# Designing a minibinder against a MarR family regulator

A phenylalanine near the start of the target's first helix sits cradled by side chains from several helices of the starting binder. From there, a strip of leucines flanked by arginines runs along the target helix. The target is a MarR family winged helix-turn-helix transcriptional regulator from Enterobacterales, and the binder is a helical protein of 91 residues.

Target sequence: MFSSEISEFRYQLTRLARQLRRISQNDPQSWSRMLVVSAIDRMGNNVTPSELAMAEDIYSSNLAVILRQLEEEGMVERKTDATDRRKTRVRLTEKGCSVLAETPR

Starting binder sequence: SAERFRSMGPLEQVEVLEERLRELEANLPDPRARAIALFRFTIAADDAEEGFDYRVRKLGEEGLLAFIDDYAEYSRRLARLRERVARLFGQ

All structures and outcomes here come from a computational model, so they are plausible forecasts that no experiment has checked. Every mutation is in the binder, and each design is compared with the current lead, initially the starting binder.

## 1. R32M/F39N/A45V

Problem: What does R32M/F39N/A45V do to binder helix 3?

Solution: The combination is predicted to be tolerated, and the lead stays. M32 trades a salt bridge with target E73 for packing on target R33, M34, M75 and V99, removing a positive charge near R33. The smaller N39 keeps target W31 and M34 but loses L35 and S38, while V45 still meets target L16 and A17. Gains and losses may cancel.

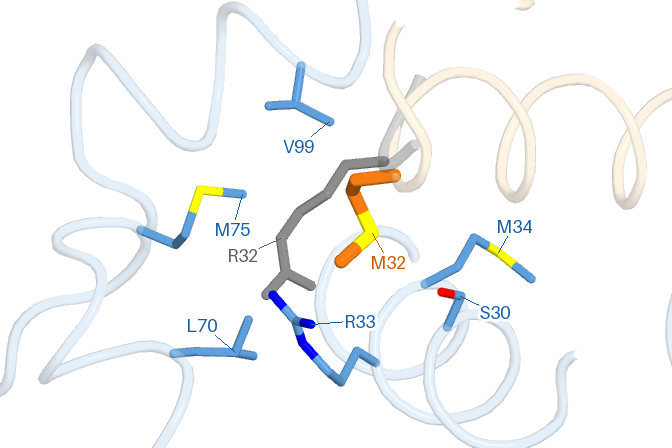
R32M near target R33, M34, M75 and V99, with the old binder laid onto the new pose; the old side chain is gray, the new one orange and target residues blue. Dashes in these pictures mark polar contacts in a single prediction; only those that persist from model to model count as bonds in the text.

## 2. E23Q/A45L/F52Q

Problem: How does E23Q/A45L/F52Q fare?

Solution: It scores far below the current lead and is discarded. The model finds no reliable pose. In the lead, binder F52 lies against target I6, F9, R10 and L13, a largely nonpolar patch that glutamine probably suits poorly. Leucine at 45 could also crowd target L16 and A17. Binder E23 only grazes target T103, but no mutation is isolated.

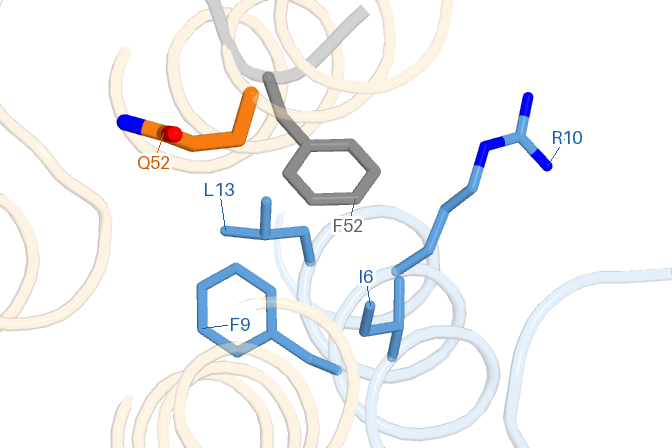
F52Q laid onto the earlier design's pose, beside target I6, F9, R10 and L13.

## 3. L17M/F41H/F52N

Problem: What follows from L17M/F41H/F52N?

Solution: Computed binding drops sharply, so the lead is unchanged. No convincing complex emerges. Binder L17 and F41 ordinarily rest on target L16, with F41 also reaching target L20. Making both F41 and F52 more polar plausibly undermines the hydrophobic interface, although the separate effects are unknown.

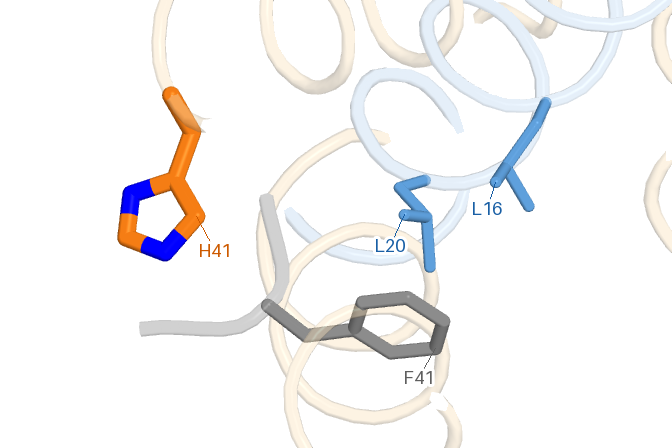
F41H laid onto the earlier design's pose, beside target L16 and L20.

## 4. I43R

Problem: What happens when I43R puts a long, charged side chain on binder helix 3?

Solution: I43R is predicted to bind more tightly and becomes the current lead. Isoleucine only brushes target W31, whereas arginine reaches a hydrogen bond with target S38. Its length and polar tip may suit this spot, even though binder R4 loses its salt bridge with target E102.

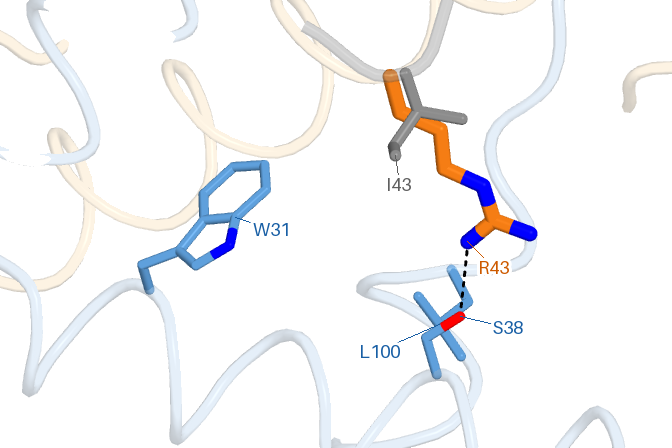
I43R with target W31, S38 and L100.

## 5. F41G

Problem: What is the effect of removing a side chain with F41G?

Solution: F41G is predicted to be severely damaging and is dropped. The model can no longer place the binder with confidence. Glycine offers nothing to replace the ring against target L16 and L20, and it may also destabilize the binder helix. This single mutation shows how much the modelled complex depends on F41.

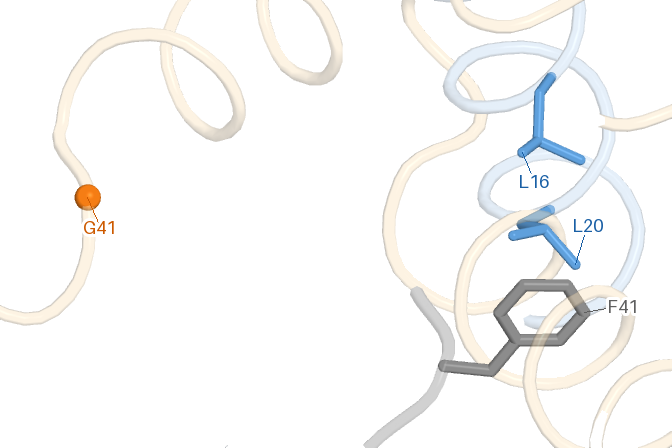
F41G laid onto the earlier design's pose, beside target L16 and L20.

## 6. I68L

Problem: Does I68L, a change of branching in binder helix 4, matter?

Solution: It scores level with the current lead, which stays. Neither side chain makes a consistent target contact here. The salt bridge from binder R4 to target E102 returns without an evident benefit.

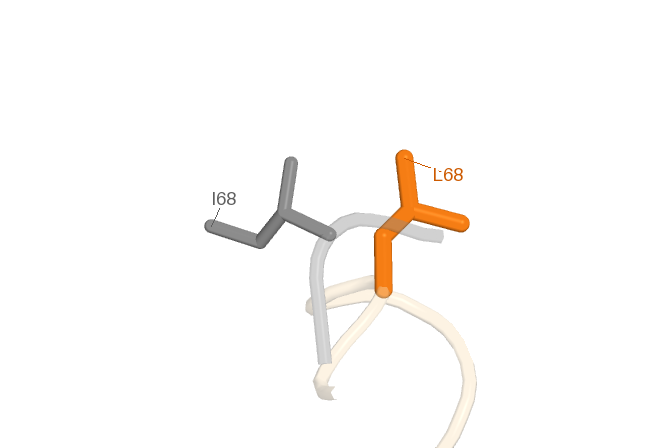
I68L, with no target residue close enough to be drawn.

## 7. M8F

Problem: How does M8F, in a binder loop, affect the design?

Solution: Computed binding is essentially unchanged, and M8F is not kept. Methionine rests on target P104, while phenylalanine finds no stable partner. Binder R43 also loses its hydrogen bond to target S38, which suggests that neither contact is essential.

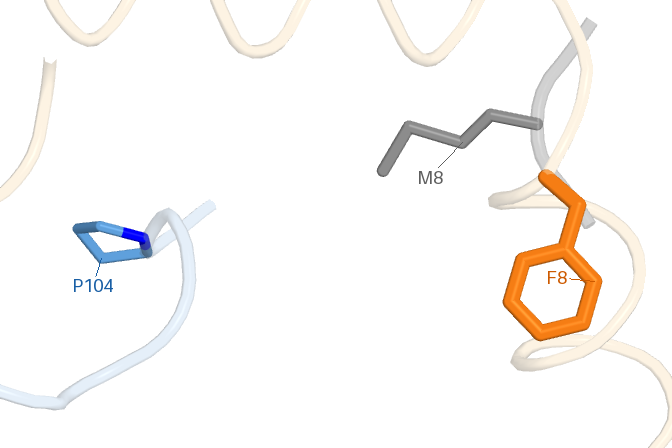
M8F beside target P104.

## 8. R20N

Problem: What does removing a charge from binder helix 2 with R20N do?

Solution: R20N is predicted to be tolerated but does not replace the lead. Both side chains merely skim target E102, T103 and P104. Binder S1 and R4 gain polar contacts with target E102, and binder F39 reaches target V99, while the bond from binder R43 to target S38 disappears.

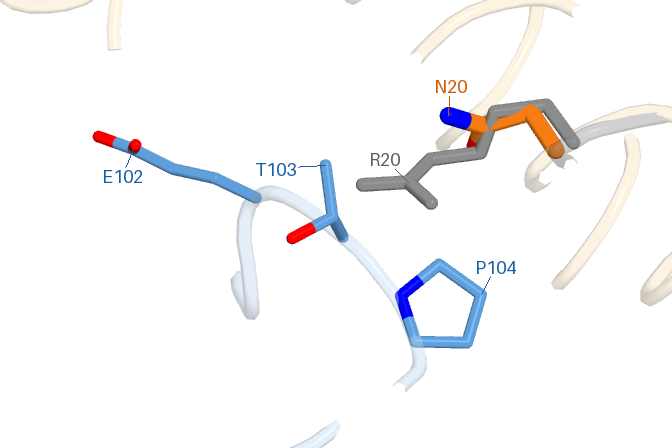
R20N near target E102, T103 and P104.

## 9. L81I

Problem: What comes of L81I, next to the target's leucine strip?

Solution: The design scores about the same, and the lead remains. I81 packs against target L16, which leucine hardly reaches, and binder L38 gains target S24. Binder R43 again lets go of target S38. Added packing need not bring a net gain.

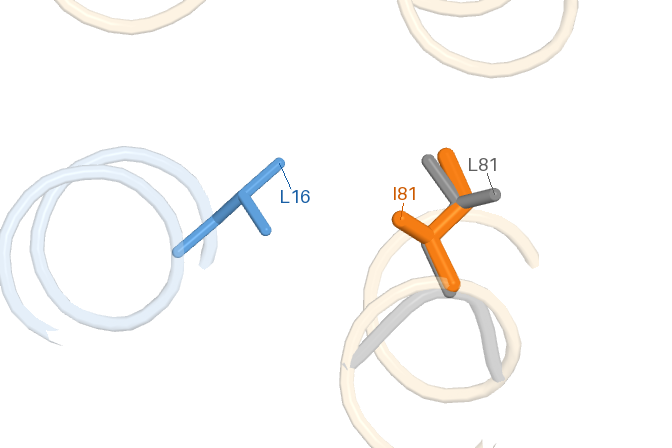
L81I beside target L16.

## 10. E15N

Problem: Does the negative charge removed by E15N count?

Solution: Computed binding holds steady, and the mutation is left behind. Neither glutamate nor asparagine has a lasting target contact, so this position probably contributes little to the interface.

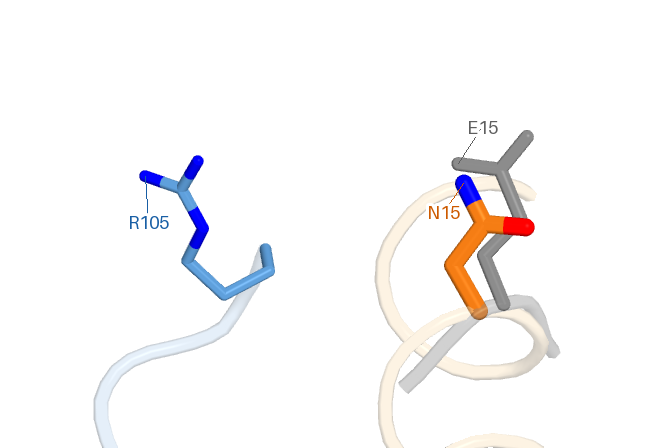
E15N with target R105.

## 11. R20L

Problem: How does the hydrophobic substitution R20L fare?

Solution: It is predicted to be tolerated, with no change of lead. Leucine gives up arginine's faint contact with the target's tail. Binder L38, R40 and R43 gain contacts with target S24, S98 and W31, respectively, while binder L17 leaves target L16 and binder R43 leaves target S38. Together with R20N, this suggests that binder position 20 is permissive.

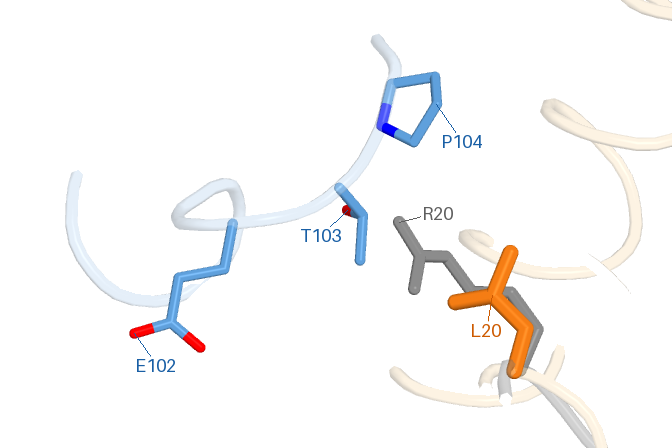
R20L near target E102, T103 and P104.

## 12. P10E/R20I/L38I

Problem: What is the result of P10E/R20I/L38I?

Solution: This design is predicted to bind more weakly and is set aside. Binder E10 still touches target F9, but puts a charge beside that ring. I20 has no regular partner, and I38 keeps target I23 while adding S24. Binder L17, T42 and R43 lose target L16, W31 and S38, respectively, although contacts form elsewhere. The new charge may be costly, but the contacts single out no cause.

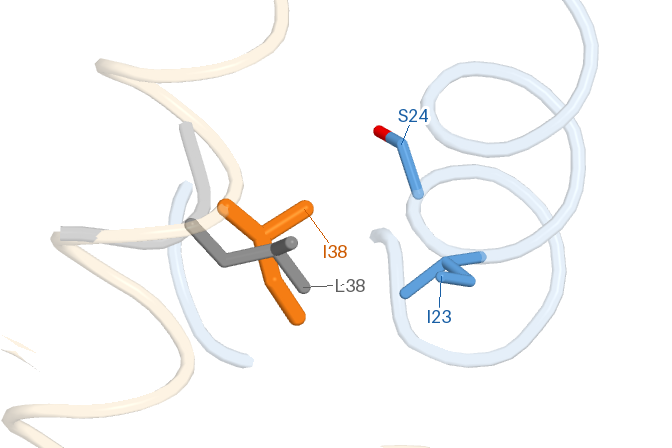
L38I beside target I23 and S24, with the old binder laid onto the new pose.

## 13. F41W

Problem: What does a larger ring do in F41W?

Solution: Computed binding goes down, so F41 stays. Tryptophan keeps target L20 but loses L16. Binder L17 and A45 also leave target L16, and binder F52 leaves target L13, despite new contacts from binder A48 and I68. The bulkier ring seems to disturb the surrounding packing. Given F41G, the site appears to need a side chain of matching size and shape.

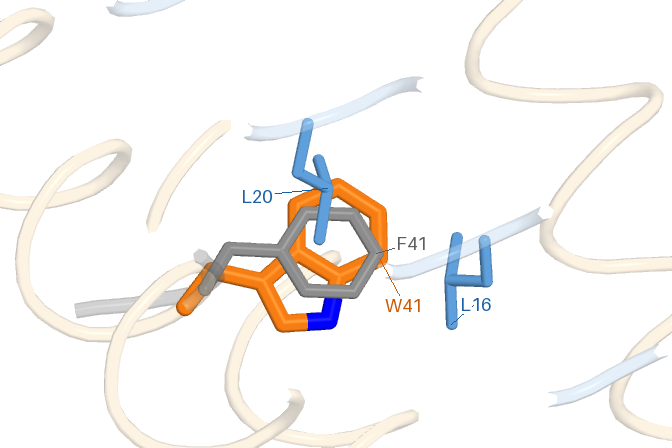
F41W beside target L16 and L20.

## 14. D46E

Problem: What changes when D46E lengthens an acidic side chain?

Solution: D46E is predicted to be advantageous and joins I43R in the current lead. Both acids form a salt bridge with target R21, and binder A48 now packs on target L13. The extra methylene may let the charges pair while the helices settle more comfortably.

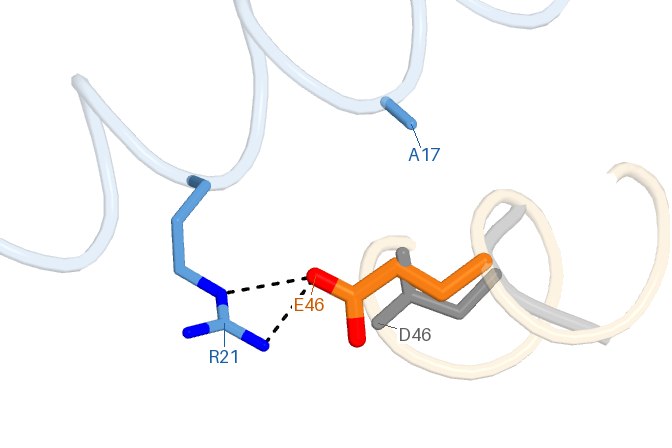
D46E with target A17 and R21.

## 15. A35L/L78T/R82H

Problem: How does A35L/L78T/R82H affect the interface?

Solution: It scores below the current lead and is not adopted. Binder L35 packs on target S30 and M34, where alanine barely reaches S30. T78 keeps target Q12 and L13 and adds L16, but loses F9. H82 removes a positive charge near target R15, yet forfeits the hydrogen bond to target Q12. The losses at F9 and Q12 may outweigh the gains, though no mutation is tested alone.

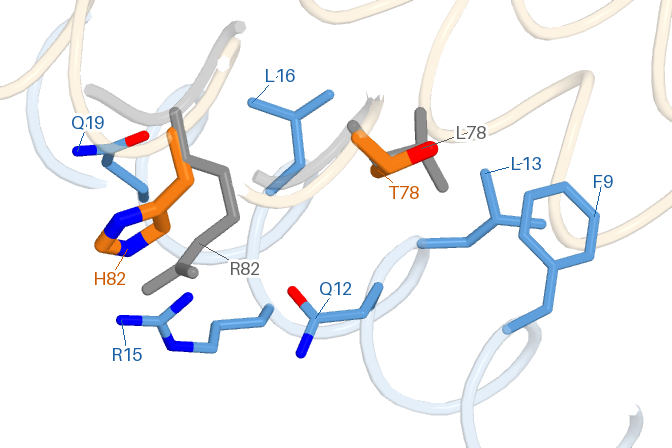
R82H and L78T with target F9, Q12, L13, R15, L16 and Q19.

## 16. F41H/E49R/L81F

Problem: What does F41H/E49R/L81F do along the target's first helix?

Solution: The combination is predicted to be highly damaging and is discarded. It yields no trustworthy pose. In the lead, binder E49 forms a salt bridge with target R10 and a hydrogen bond with target T14, so arginine would likely turn attraction into repulsion. Histidine replaces the sensitive F41, and F81 adds bulk near target L16. Any of these could contribute.

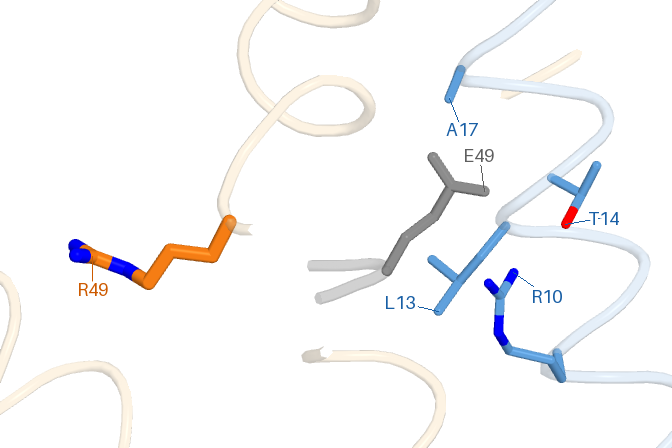
E49R laid onto the earlier design's pose, beside target R10, L13, T14 and A17.

## 17. V16D/R32M/I68L

Problem: What happens with V16D/R32M/I68L?

Solution: Computed binding goes up, and this design becomes the current lead. Binder position 16 makes no consistent target contact before or after. M32 exchanges the salt bridge with target E73 for packing on target M75, and removes the like charge near target R33. L68 now meets target E5 and I6, while binder F5 gains target T103 and P104. I68L alone and R32M in another combination are neutral in earlier designs, so the credit cannot be assigned.

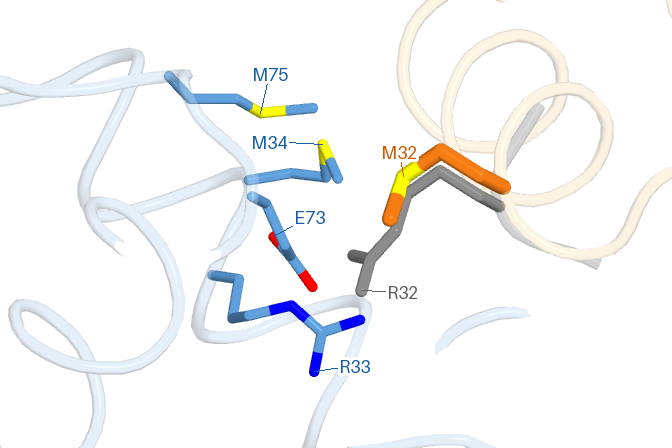
R32M with target R33, M34, E73 and M75.

## What this target wants from a binder

The best design carries V16D/R32M/I43R/D46E/I68L and scores far above the starting binder, with a confidently predicted interface.

Final binder sequence: SAERFRSMGPLEQVEDLEERLRELEANLPDPMARAIALFRFTRAAEDAEEGFDYRVRKLGEEGLLAFLDDYAEYSRRLARLRERVARLFGQ

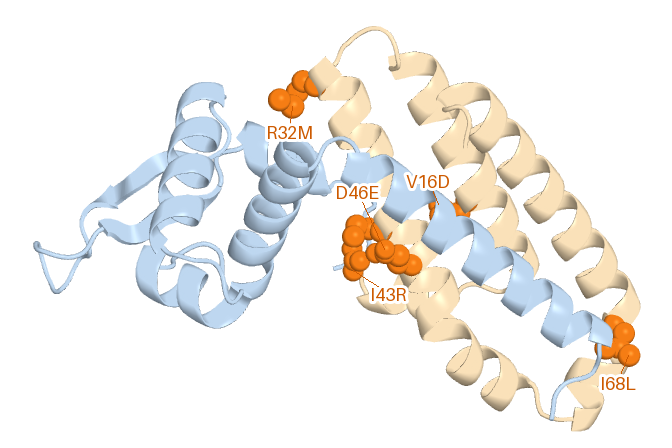
The final complex, with the target pale blue, the binder pale orange and side chains that differ from the start shown as orange spheres.

The predictions favor hydrophobic coverage of the target's first helix. The clearest case is binder F41 against target L16 and L20, where both glycine and tryptophan lower computed binding. Binder F52, Y71, Y74 and L78 surround target F9. Polar replacements at binder 52 and 78 appear only in lower-scoring combinations, so the case for keeping those positions nonpolar is suggestive.

Beside this strip, the model favors acids facing the target's arginines: binder E46 with target R21, and binder E49 and D53 with target R10. Glutamate is preferred to aspartate at 46. Arginine is preferred to isoleucine at binder 43, although its bond to target S38 comes and goes, and it finally rests on target T103. Binder positions 8, 15 and 20 accept the single mutations tried.

The predictions argue against removing or enlarging binder F41 and, less directly, against adding polarity around target F9 or positive charge opposite target R10.